Changes to an antibody Fv against a DUF559 domain-containing protein

The target was a DUF559 domain-containing protein from Hyphomicrobiales: MERFKARARSLRASQTNAEAKLWQALRNRRLARWKFRRQHPIDRYVVDFVTLDGKLTVEVDGATHSTSSELKRDEARTKVLEACGFLVVRVTNTDVYENLEGVLETIETSLRFE

The starting Fv, with VH and VL each numbered sequentially, was: VH: QVQLQESGPGLVKPSETLSLTCTVSGFSVSYGQSHWVRQAPGKGLEWLGVIVGGRSTGYNTPFTSRLTISVDTSKNQFSLKLSSVTAADTAVYYCARLEVGAIWHWGQGTLVTVSS VL: EIVLTQSPDFQSVTPKEKVTITCRASQSVGNSLHWYQQKPDQSPKLLIKHASTLESGIPSRFSGSGSGTDFTLTINSLEAEDAATYYCQQLFSSSITFGQGTKLEIK

All structures and binding outcomes described here were computed, and none came from an assay.

The first design combined VH E99->S, G101->Y and A102->V in CDR-H3, and the predicted effect was negative. The backbone of VH G101 had hydrogen-bonded to target N99, while VH A102 lay against the helix carrying target G102 and T106. The variant could not be placed reliably, perhaps because larger side chains crowded this close approach.

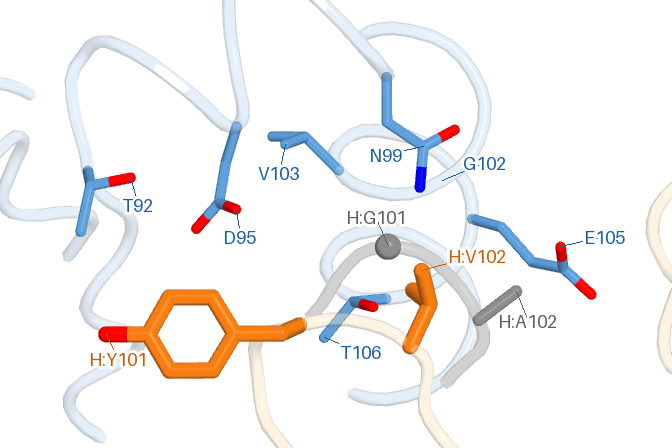
VH G101->Y and A102->V near target N99, G102 and T106, with old side chains gray, new ones orange and target residues blue. The close-ups each come from a single predicted structure, whose polar contacts are dashed; the discussion ignores those that don't recur across predictions.

VH V52->Y and A102->L were predicted to weaken binding greatly. VH V52, in CDR-H2, had rested against target S110 and F113, where a tyrosine ring may not fit. No dependable complex emerged to check this.

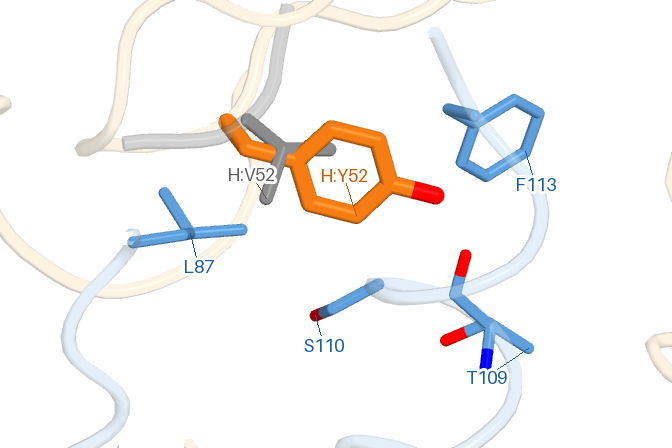
VH V52->Y, overlaid on the parent's pose, near target S110 and F113.

VH Y31->S and G58->L left predicted binding about level. Serine gave up the CDR-H1 tyrosine's hydrogen bond and packing with target T78, while leucine reached target F113 from CDR-H2 and VH R55 gained a salt bridge to target E114. Gains and losses may have cancelled.

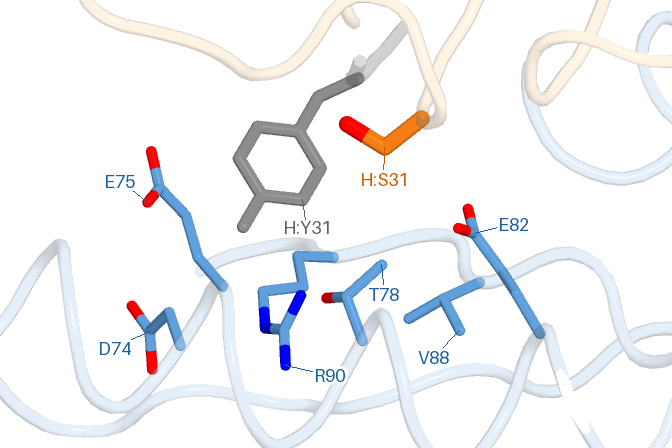
VH Y31->S near target T78, E82 and V88.

With VH R55->N, VL N31->P and VL S94->Y, the modelled interface deteriorated sharply. VH R55 had hydrogen-bonded to the backbone of target E82 and G85, VL N31 had bonded to target E101, and VL S94 had leaned on target R112. Proline cannot donate a hydrogen bond, but the pose was too uncertain to single out any change.

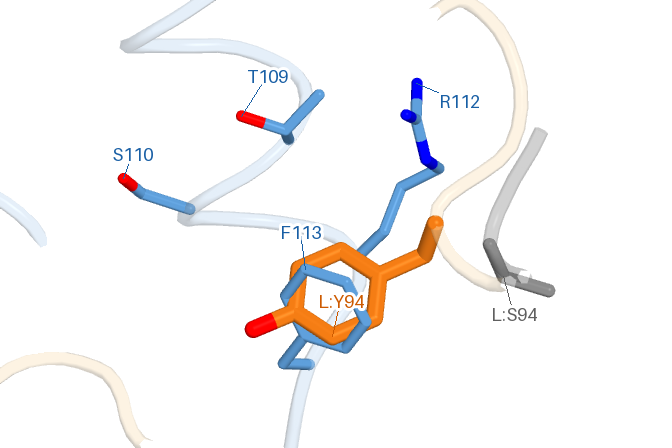
VL S94->Y, overlaid on the parent's pose, beside target R112 and F113.

The predicted effect of VH V52->I with VL S32->Y was neutral. Isoleucine extended valine's contacts to target L87, and the CDR-L1 tyrosine lay against target E105 and bonded to target E108. However, VH Y31 traded target T78 for D61, and VH Q33 lost its bond to target S110, possibly offsetting the additions.

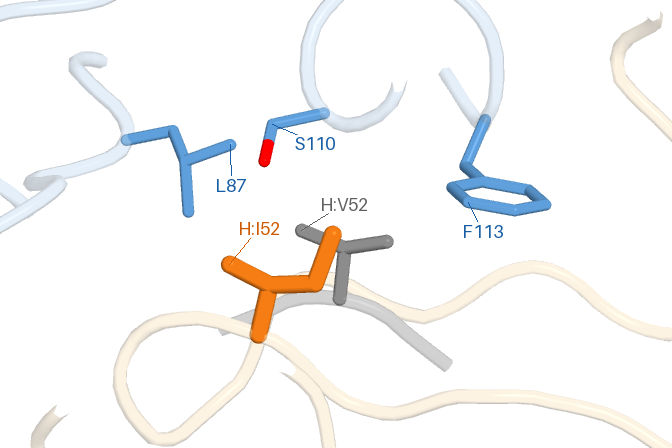
VH V52->I among target L87, S110 and F113.

VH S30->T, VH Y31->N and VL H34->Y made little predicted difference. Neither new CDR-H1 residue engaged the target firmly, while VL Y34 kept the histidine's hydrogen bond to target E105. Losing the target T78 contact had again been tolerated, suggesting it was dispensable. The starting Fv remained the parent sequence.

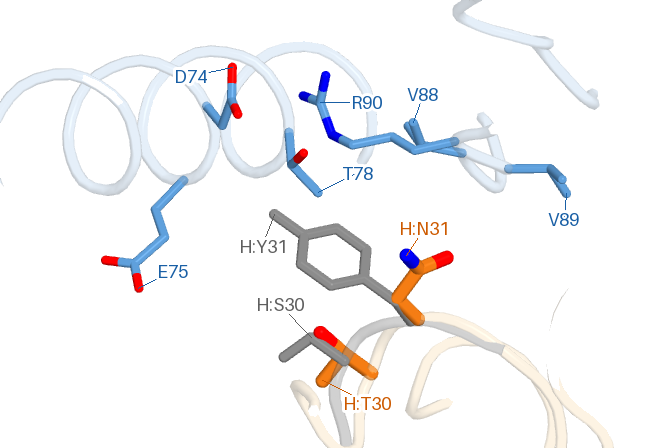
VH Y31->N and S30->T near target T78, V88 and R90.

VH G58->L and G101->P were predicted to strengthen binding. Proline kept the backbone bond to target N99 and added packing against target D95, N99, G102 and V103. Its compact ring plausibly filled space that glycine left empty while stiffening the loop. Leucine covered target F113 as VH W47 lost that contact. Both changes entered the parent sequence.

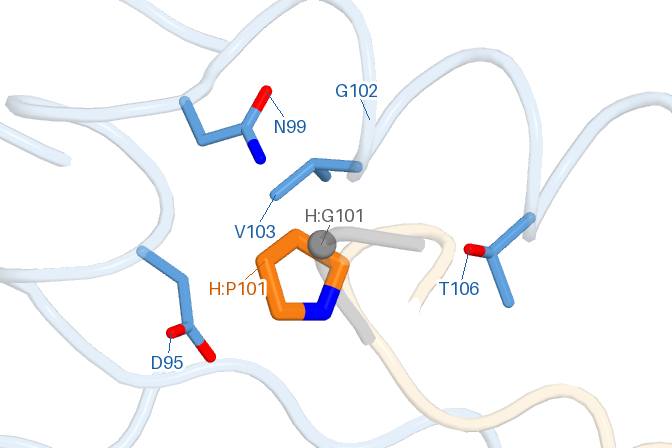
VH G101->P beside target D95, N99, G102 and V103.

With VH Y31->R, L98->F and I103->T, the modelled interface improved greatly. Where tyrosine had rested on target T78, arginine formed salt bridges with target E75 and E82, matching the negative charge on that helix. VH L98 had only grazed target T109, whereas the larger phenylalanine packed against target T106. VH position 103 made no lasting contact before or after. All three were carried forward, their separate contributions unresolved.

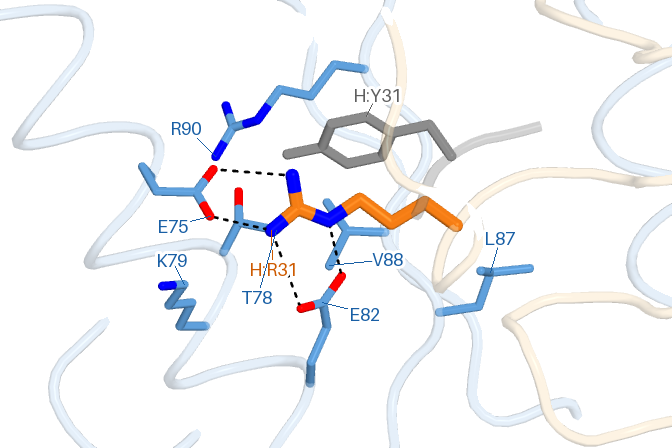
VH Y31->R near target E75, T78 and E82.

VH G53->S, VH P101->L and VL S94->F had a strongly negative predicted effect. They removed the closely fitted proline and enlarged residues that had only brushed target L87, R112 and F113. Crowding or a looser CDR-H3 could be responsible, though no trustworthy pose was found.

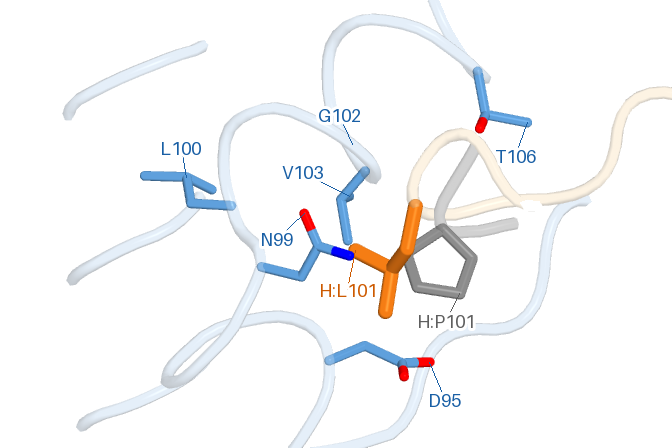
VH P101->L, overlaid on the parent's pose, near target D95, N99 and V103.

VL S32->N, K49->G and I96->N were predicted to diminish binding severely. VL S32 had hydrogen-bonded to target E105, framework VL K49 had skimmed target N99, and VL I96 had packed against target F113. The binding arrangement became uncertain, but polar asparagine was probably a poor replacement for isoleucine beside an aromatic ring.

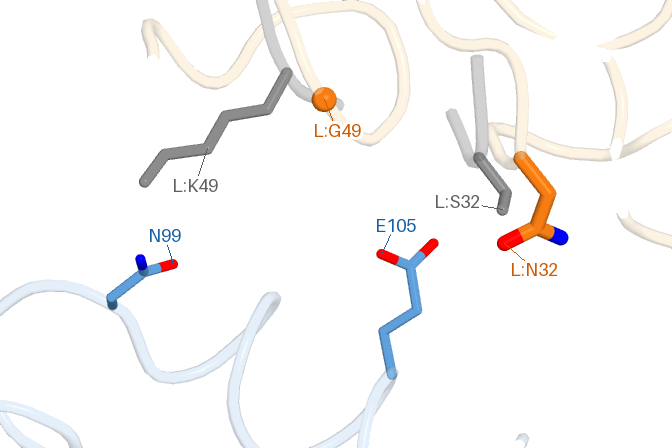
VL S32->N and K49->G, overlaid on the parent's pose, near target N99 and E105.

VH L58->G, VL N31->S and VL S94->T were predicted to boost binding. In CDR-L3, threonine, with its extra methyl group, turned a glancing approach to target R112 and F113 into packing. VL S31 preserved the bond to target E101, and VH S56 gained one to target E114. Restoring glycine gave up leucine's packing on target F113, which therefore seemed nonessential. This design became the parent sequence.

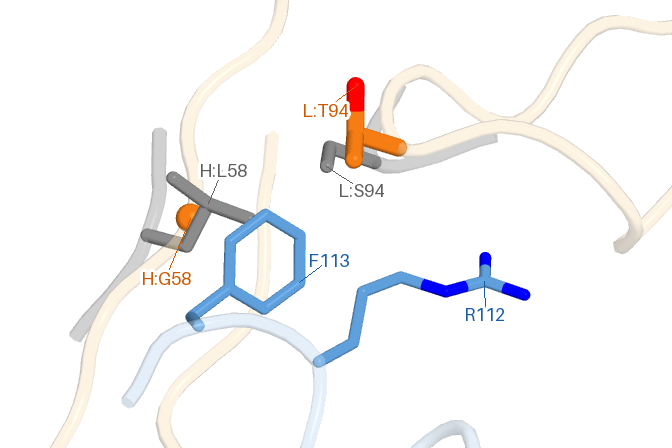
VL S94->T and VH L58->G beside target R112 and F113.

After VH G58->A, VH P101->N and VL S93->D, the modelled interface deteriorated markedly. Asparagine retained the backbone bond to target N99 but none of proline's packing, and VH V100 lost target V103. Alanine gained contact with target F113, and aspartate kept the backbone bond to target R112. Lost CDR-H3 packing was the likeliest cause, although the added charge could have contributed.

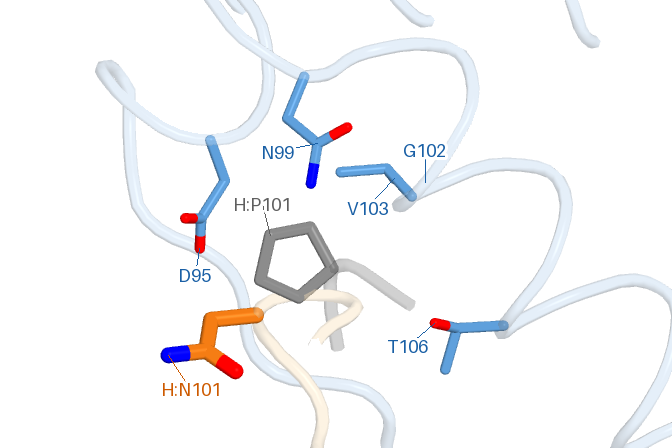
VH P101->N near target D95, N99 and V103.

The predicted effect of VH F98->L, V100->P and P101->G was strongly negative. Together the replaced residues had covered target V91, D95 and a stretch from target N99 to T106. Shifting the proline by one position may have reshaped the loop, but the complex could not be modelled with confidence.

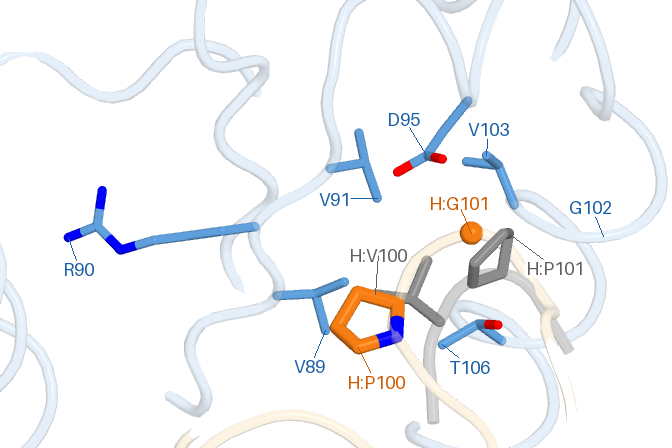
VH P101->G and V100->P near target V91, V103 and T106.

VH P101->G and VL T94->S were predicted to weaken binding. Glycine only skimmed the surface proline had covered, VH V100 lost target V91, and VH A102 lost its contacts with target G102 and T106. Serine likewise fell back from target R112 and F113. The neighbours' losses suggested that proline helped position the rest of the loop tip.

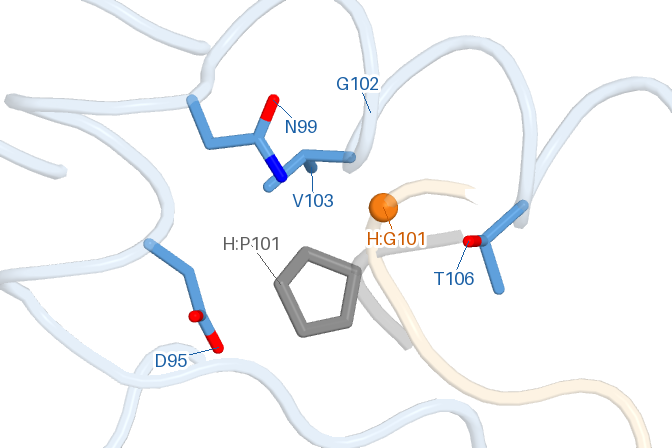
VH P101->G beside target N99, G102 and T106.

For VH S56->P, VH F98->L and VL S31->N, the predicted effect was negative. Proline, lacking a hydrogen-bond donor, lost serine's bond to target E114 and hardly met target F113. Leucine surrendered the packing on target T106. Since VL N31 still bonded to target E101, the VH changes were the more probable causes.

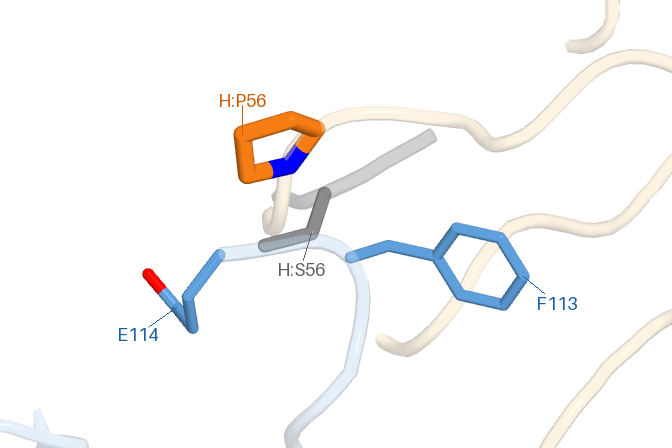
VH S56->P next to target F113 and E114.

VH G58->A, F98->Y and V100->L were predicted to diminish binding. Alanine reached target F113 and tyrosine added a hydrogen bond to target E105. However, leucine missed valine's contact with target V103, VH P101 lost target D95, and VH S56 lost its bond to target E114. The longer leucine may have unsettled the loop's fit.

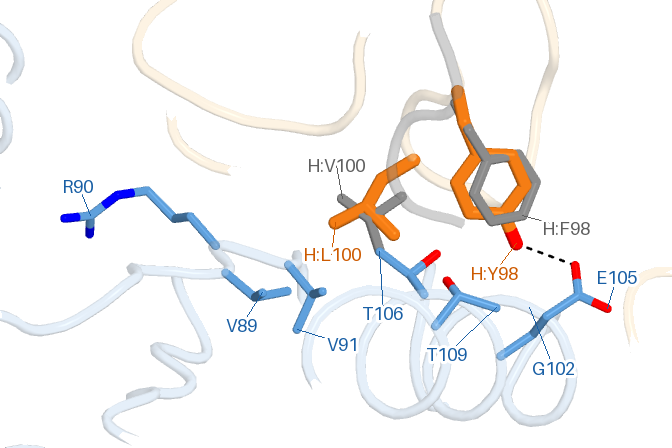
VH V100->L and F98->Y near target V91, E105 and T106.

With VH G58->R and P101->G, the modelled interface deteriorated. Arginine bonded to the backbone of target R112 and lay against target F113, while glycine made backbone bonds to target N99 and T106. These apparently did not compensate for the loss of proline's packing, and the parent sequence stood.

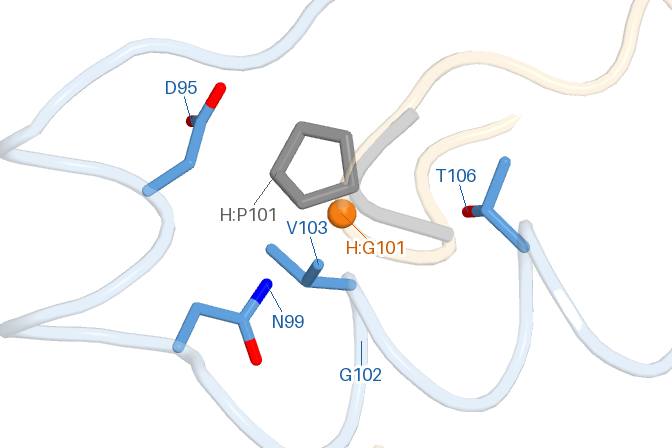
VH P101->G near target D95, N99 and T106.

The best design overall carried VH Y31->R, L98->F, G101->P and I103->T with VL N31->S and S94->T. It had a confidently modelled interface and was predicted to bind far better than the starting Fv. Its sequence was: VH: QVQLQESGPGLVKPSETLSLTCTVSGFSVSRGQSHWVRQAPGKGLEWLGVIVGGRSTGYNTPFTSRLTISVDTSKNQFSLKLSSVTAADTAVYYCARFEVPATWHWGQGTLVTVSS VL: EIVLTQSPDFQSVTPKEKVTITCRASQSVGSSLHWYQQKPDQSPKLLIKHASTLESGIPSRFSGSGSGTDFTLTINSLEAEDAATYYCQQLFSTSITFGQGTKLEIK

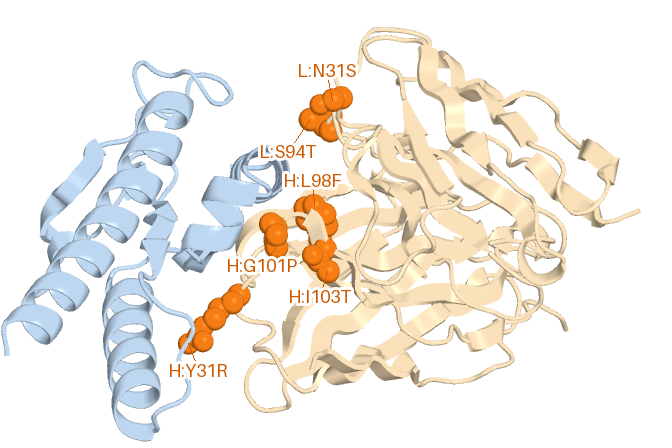
The whole final complex, with the target pale blue, the binder pale orange and side chains that differ from the start as orange spheres.

The predictions favored a closely fitted, nonpolar CDR-H3: VH F98 on target T106, VH V100 across target V91, V103 and T106, and VH P101 against target D95, N99, G102 and V103. Every design that replaced this proline fared worse, though each also carried other changes. The favored design also had a long, positive side chain at VH 31 for target E75 and E82, and hydrogen-bond donors at VL 31, 32, 34 and 50 for target E101 and E105.

Near the target's C-terminus, it used polar VH Q33 and S56 for target T109, S110 and E114, the backbone of VL 91 to 93 for target R112, and modestly sized VH V50 and VL T94 for target F113. The predictions argued against bulky residues at VH 101 and 102, aromatic rings at VH 52 or VL 94, and proline in place of hydrogen-bonding residues, all inferred from combined changes. Above all, they favored preserving the CDR-H3 fit over adding contacts at the edge.